Side-chain changes in a nanobody designed against a RelE/StbE family toxin

The site on this target, a bacterial RelE/StbE family addiction module toxin, poses a problem of mixed chemistry. Its helices and strands carry both aliphatic and acidic side chains, so a binder has to cover nonpolar surface without stranding carboxylates away from water or a polar partner.

Target sequence: MQTVIETPAYLISAKEEGITPEELFNIVSFIAANPDAGDLMQGTGGARKVRFPTKHKGKSGGYRVITFFGGQNIPVFLLDIYSKSSQGNLTKSEKNELKKILTALLDEYRKEK

Starting nanobody sequence: EVQLVESGGGLVQPGGSLRLSCAASGFIFNMYSMSWVRQAPGKGLEWVATITTRKGLTDYVDSVKGRFTISRDNAKKSLYLQMNSLRAEDTAVYYCARGSMFYYVLDYRGQGTLVTVSS

Folding the sequences together gives this model.
């Protein structure tokens, strides 16, 4: 089990997608138990994409949760959530921005020791 | 460097309208929620409105609901505030502000644009 942080950006996206409290709990619980789950997103500095199913009408293909697992001594961050119909793959510029953000995040966390 | 530049302020009579604009640069605009905040003379900052990234969900302080509309154009990297039915109490410097990804704070704001509602 690893500490999971639901970032403001993730919670804003969850609100946009209509993610229920039950779904939020299930996502956090799964990631806490499986911090390295999902596919590594090349070019992002270590973000991963994890797929979650849904039975809600109009949201075929389930949800994608973007996570960051930076190491055993660092919480796993939930960065984003979206349905397949809401968003495709990140662009190269979006991946580069995420890489800058995650690099800065790691620097701050490791300075805390 | 993150830059936010507001424009469109001015003098307007009560009941009038103004549209504020904010030009953003130095970051990937569509990845951030955006807000308008204002500061009346001699007062602290008041949150006015927020718009989310993808679906453009909006929220407003009660005093402006039904009168103000926040919008964004991600292609132009611009944020807007349409202000209708203006009142003297709306007189303030209005700031465009960016939401932090990691903290419940606004991490950058511009220098502001003055709106004066007076007869």

All structures and binding effects described here are inferred by computation, not observed. Numbering is sequential along each chain and follows no antibody scheme. Each candidate is compared with the parent sequence, the best design up to that point.

Candidate 1. With Y32F and F102I in place, the target is predicted to be engaged far better than by the starting nanobody. In CDR1, Tyr32 hydrogen-bonds to target Glu97, whereas Phe32 rests against target Ile101. In CDR3, Ile102 keeps the contacts of Phe102 with target Ile101 and Leu105 but gives up Thr7 and Leu79. A better nonpolar fit along this helix may be responsible, although neither change is isolated. Both are carried forward.

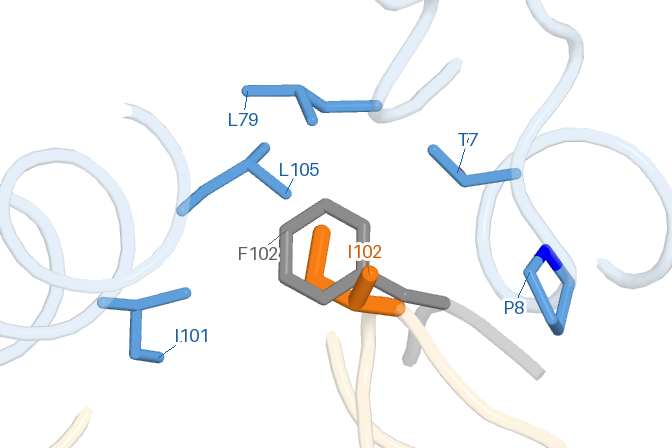
F102I beside target Thr7, Leu79, Ile101 and Leu105, with the old side chain gray, the new one orange and target residues blue. Each close-up shows one of several predicted models, with close polar atoms joined by dashes; some don't hold up in repeat predictions, and the text doesn't count them.

Candidate 2. The F27L and T53V variant is expected to lose affinity. Leu27 scarcely reaches target Glu97, against which Phe27 packs. In CDR2, Val53 keeps the backbone hydrogen bond to target Glu16 but lacks the hydroxyl for the side-chain bond. Binder Phe32 also leaves target Ile101. The cost cannot be assigned to either change, and both are dropped.

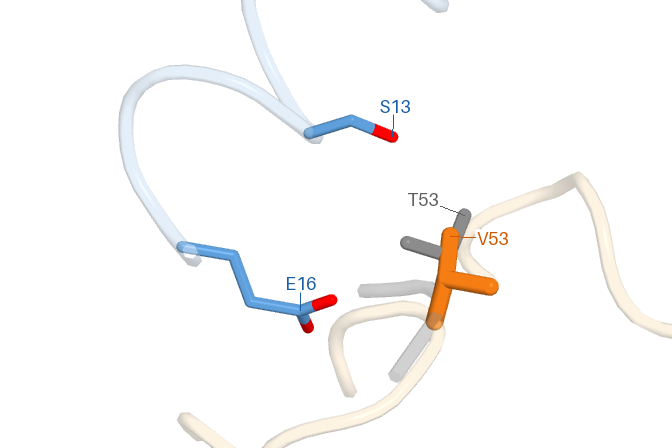
T53V beside target Ser13 and Glu16.

Candidate 3. Introducing I28F and M31Y greatly lowers predicted affinity. In the parent sequence, Ile28 fits against target Leu90, Glu94 and Leu98, and Met31 against target Asp80. The variant cannot be placed reliably, so crowding by the aromatic rings is only a possible explanation. Neither change is kept.

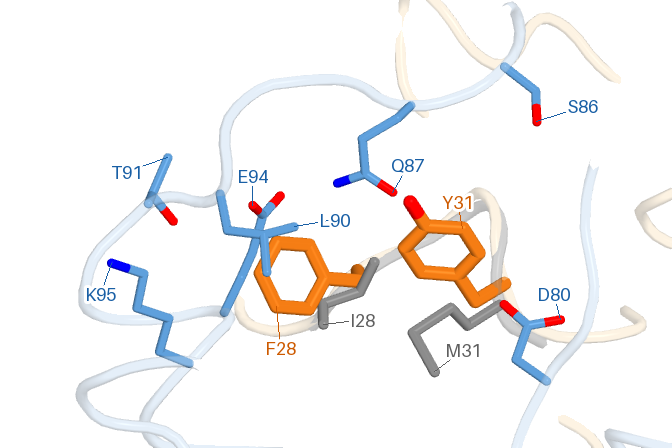
I28F and M31Y overlaid on the parent pose, near target Asp80, Leu90 and Glu94.

Candidate 4. On this prediction, I102S would make binding far weaker. Binder Ile102 covers target Ile101 and Leu105, while the serine variant has no dependable bound arrangement. A small polar side chain probably cannot cover this hydrophobic patch. Isoleucine stays.

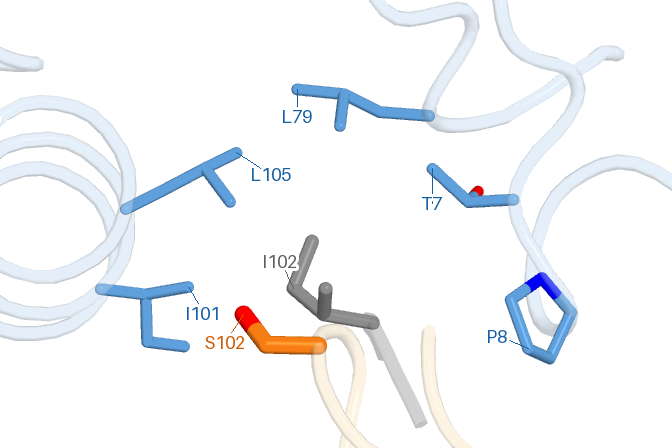
I102S overlaid on the parent pose, near target Ile101 and Leu105.

Candidate 5. R54K with Y104Q is computed to be strongly unfavorable. Binder Arg54 forms a salt bridge with target Asp80, leans on Tyr82 and makes a backbone hydrogen bond to Glu16, while binder Tyr104 covers target Pro8. The variant's placement is uncertain. Losing the broad guanidinium group, the aromatic ring or both may be the cause, and the pair is discarded.

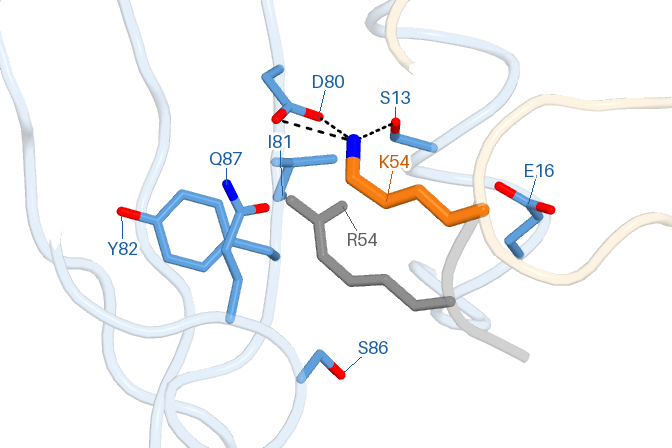
R54K beside target Glu16, Asp80 and Tyr82.

Candidate 6. For the I102V variant, the predicted verdict is a roughly equivalent binder. Val102 touches target Thr7 in place of Ile101 and Leu105, and binder Leu57 gains contact with target Lys15. Set beside serine, this suggests that nonpolar character matters more here than exact length. The parent sequence stands.

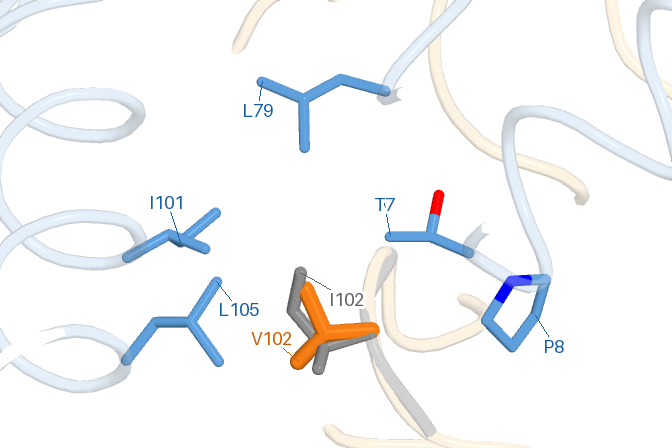
I102V beside target Thr7, Ile101 and Leu105.

Candidate 7. With F32M and Y103R in place, modelled engagement is far worse. Binder Phe32 lies against target Ile101, whereas Tyr103 only grazes target Pro8 and Glu108. No trustworthy complex emerges for the variant. Flexible methionine may replace the ring poorly, but arginine could also contribute. Neither is retained.

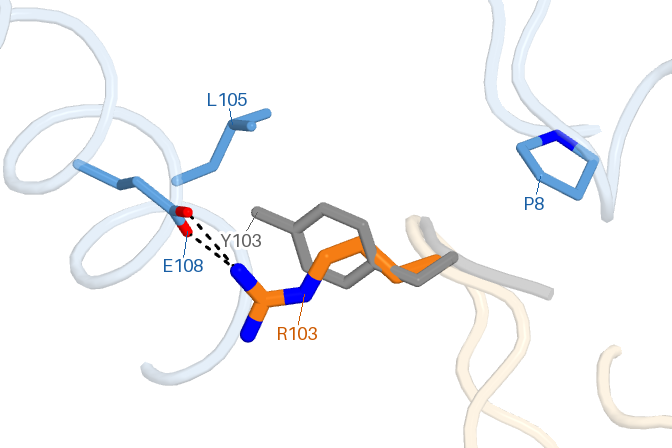
Y103R beside target Pro8, Leu105 and Glu108.

Candidate 8. The M31N and T52K variant is expected to suffer a large loss of affinity. Binder Met31 contacts target Asp80, and Thr52 nestles against target Ile12 and Glu16, hydrogen-bonding to the latter. Lysine may be too long for this spot despite its complementary charge, though the paired change and an unreliable pose leave this open. Both are dropped.

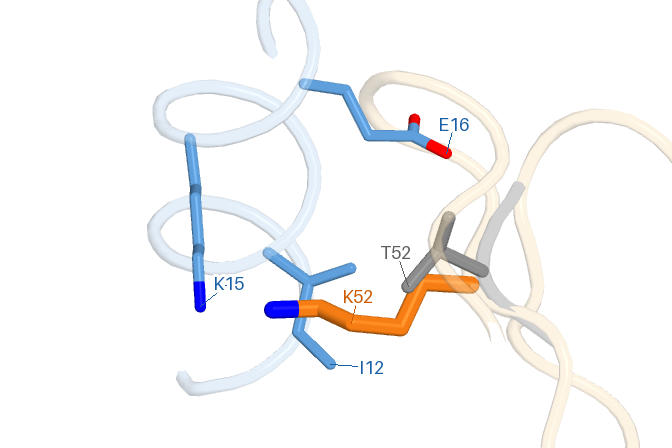
T52K overlaid on the parent pose, near target Ile12, Lys15 and Glu16.

Candidate 9. Introducing S33G lowers predicted affinity. Ser33 only brushes target Ile12, and Gly33 makes no lasting contact, so the contacts explain little. Glycine may loosen the end of CDR1. Serine stays.

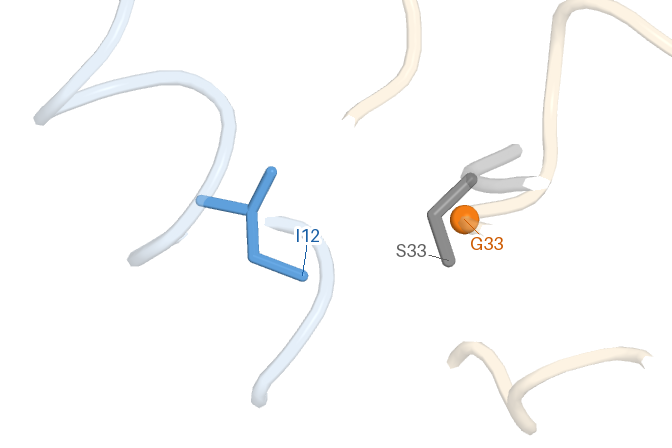
S33G beside target Ile12.

Candidate 10. As modelled, T58I would make binding about the same. Neither side chain at this CDR2 position holds a contact with the target. Elsewhere, binder Leu57 meets target Lys15 and binder Tyr103 hydrogen-bonds to target Glu108, without evident benefit. The change is not adopted.

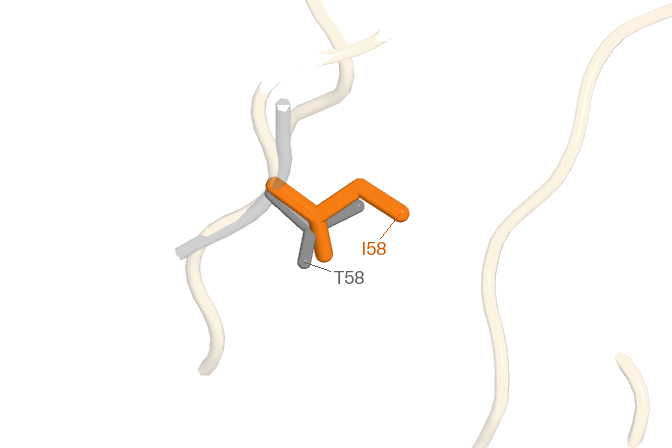
T58I, with no target residue near enough to draw.

Candidate 11. T53N with Y103F has essentially no computed effect on binding. Asn53 loses threonine's hydrogen bonds to target Glu16, while Phe103 gains nonpolar contact with target Leu105, and CDR1 contacts rearrange. The effects may cancel, or each may be small. The parent sequence is kept.

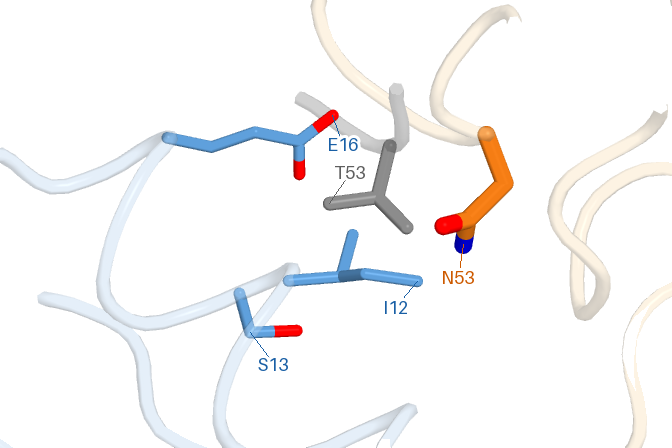
T53N beside target Ile12, Ser13 and Glu16.

Candidate 12. For the G26L and I102V variant, the prediction is a comparable binder. Gly26 skims target Ser93, Glu94 and Glu97, and leucine finds no stable partner on that polar stretch. Val102 contacts target Thr7 and Ile101 but leaves Leu105, again consistent with tolerance for a shorter aliphatic group. Neither change is taken up.

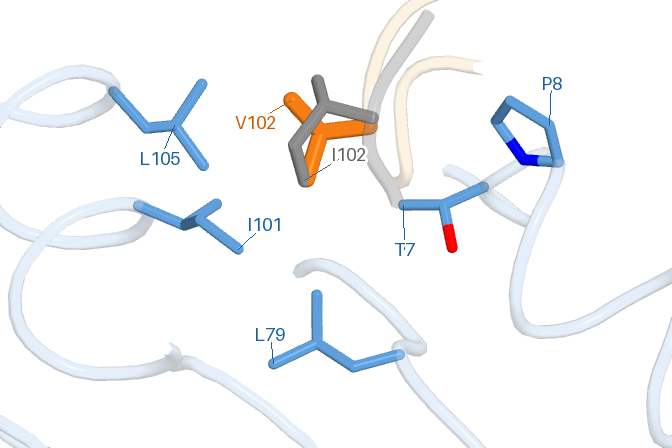
I102V beside target Thr7, Leu79, Ile101 and Leu105.

Candidate 13. With R98H and M101R in place, the target is predicted to be engaged far worse. Binder Arg98 forms a salt bridge with target Glu97. Binder Met101 shares a main-chain hydrogen bond with target Ala9 and sits among target Ala9, Leu79 and Leu98. The variant has no credible pose, plausibly because it gives up an ion pair and puts charge in a nonpolar recess. Both changes are rejected.

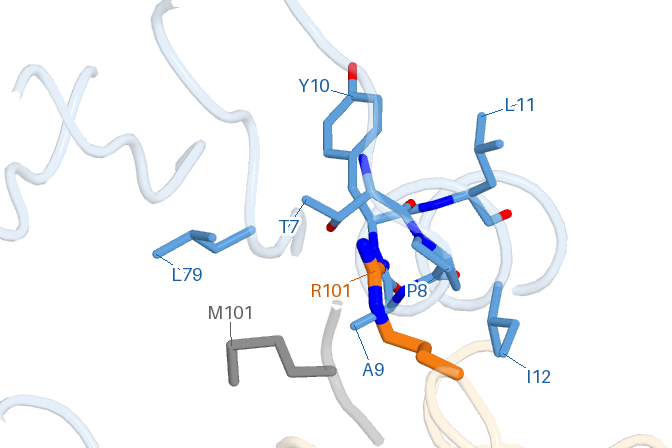
M101R overlaid on the parent pose, near target Ala9, Ile12 and Leu79.

Candidate 14. The M101L and V105N variant is expected to gain affinity. Leu101 keeps the hydrogen bond and packing with target Ala9 and adds a backbone hydrogen bond to target Thr7, although contact with target Leu79 and Leu98 lapses. Binder position 105 has no persistent contact as valine or asparagine. Leucine may seat the CDR3 backbone better, but an indirect effect of Asn105 is not excluded. Both are carried forward.

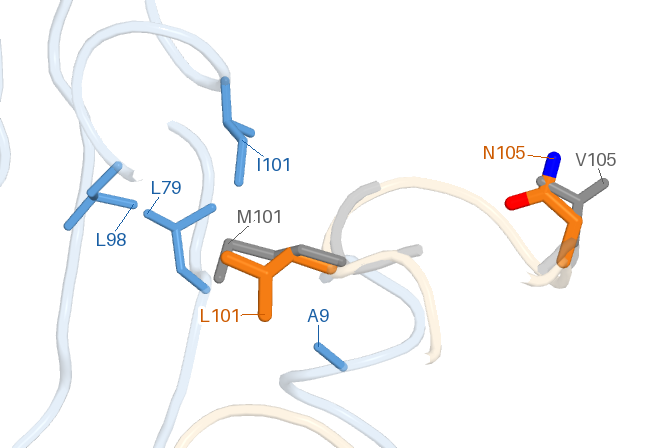
M101L and V105N with target Ala9, Leu79, Leu98 and Ile101.

Candidate 15. Introducing Y103K leaves predicted affinity about level. The tyrosine hydrogen bond to target Glu108 becomes a lysine salt bridge. The cost of desolvating the charges may offset their attraction. Tyrosine remains.

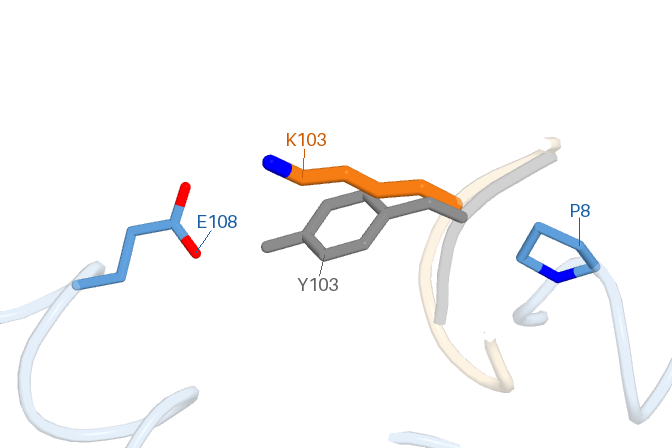
Y103K beside target Pro8 and Glu108.

Candidate 16. On this prediction, T53P would make binding stronger. Proline gives up threonine's backbone and side-chain hydrogen bonds to target Glu16 and only lightly meets Ile12, Ser13 and Glu16. Binder Gly56 also loses its bond to Glu16, while binder Ile28 regains target Leu98. These contacts do not readily explain the gain; proline may hold CDR2 in a suitable shape. The change is carried forward.

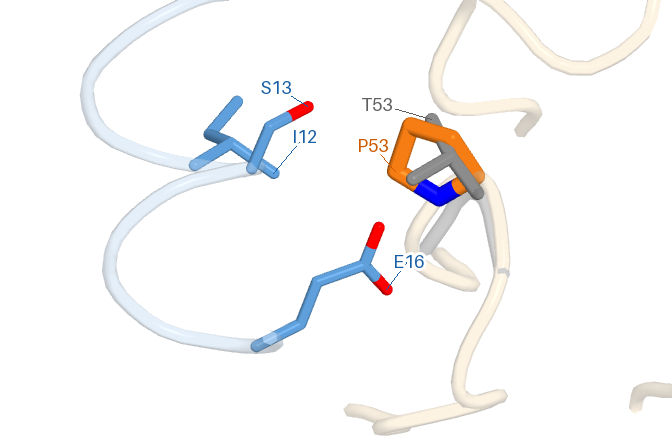
T53P beside target Ile12, Ser13 and Glu16.

Candidate 17. I102L is computed to be about neutral for binding. In the current parent sequence Ile102 contacts target Leu105, and leucine reaches target Ile101 as well. The isomers appear to serve this patch similarly, and isoleucine is retained.

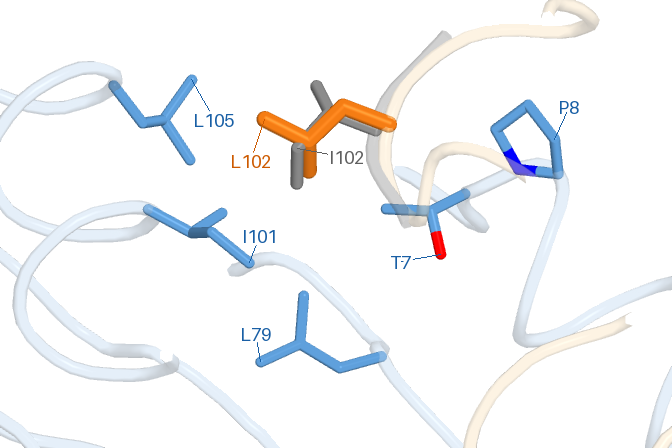
I102L beside target Ile101 and Leu105.

Candidate 18. For the G26E variant, the modelled verdict is a near-equivalent binder. Where glycine makes only glancing contact, Glu26 hydrogen-bonds to target Ser93, and binder Asn30 gains a bond to target Gln87. Repulsion from nearby target Glu94 and Glu97 may cancel any benefit. Glycine stays.

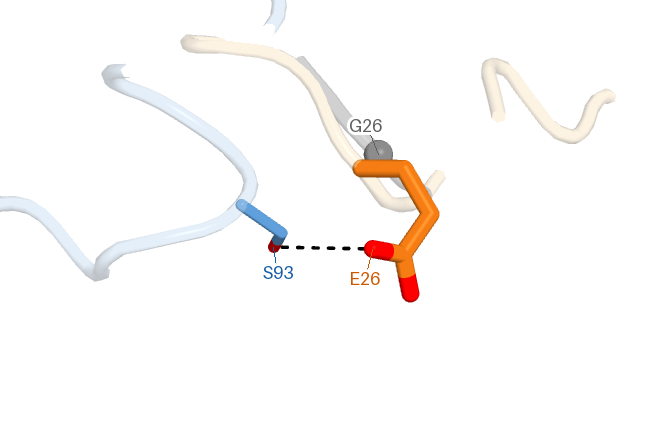
G26E beside target Ser93.

The best design overall is candidate 16, which carries Y32F, T53P, M101L, F102I and V105N. It is predicted to bind far better than the starting nanobody, and its interface is modelled with confidence.

Final sequence: EVQLVESGGGLVQPGGSLRLSCAASGFIFNMFSMSWVRQAPGKGLEWVATITPRKGLTDYVDSVKGRFTISRDNAKKSLYLQMNSLRAEDTAVYYCARGSLIYYNLDYRGQGTLVTVSS

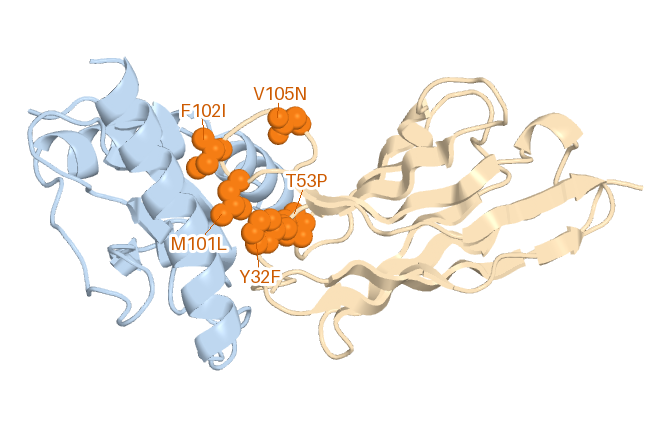
The final complex, with the target pale blue, the binder pale orange and side chains that differ from the start as orange spheres.

For this target, the predictions favor nonpolar packing bordered by partners for its acidic residues. Binder Ile28 covers target Leu90 and Leu98, while binder Phe32, Leu101, Ile102 and Tyr104 meet target Ile101, Ala9, Leu105 and Pro8, respectively. Binder position 102 accepts isoleucine, valine or leucine. Binder Arg54, Lys55, Lys77 and Arg98 pair with target Asp80, Glu17, Glu94 and Glu97, in that order, and the compact Thr52 hydrogen-bonds to target Glu16. In the binder loops, proline is favored over threonine at 53, whereas added polar contacts at 26 and 103 bring no clear gain.

The predictions argue against serine at binder position 102 and glycine at 33. With less certainty, because the changes come in pairs, they also discourage aromatic bulk at 28 and 31, long cations at 52 and 101, and replacement of Phe32, Arg54, Arg98 or Tyr104.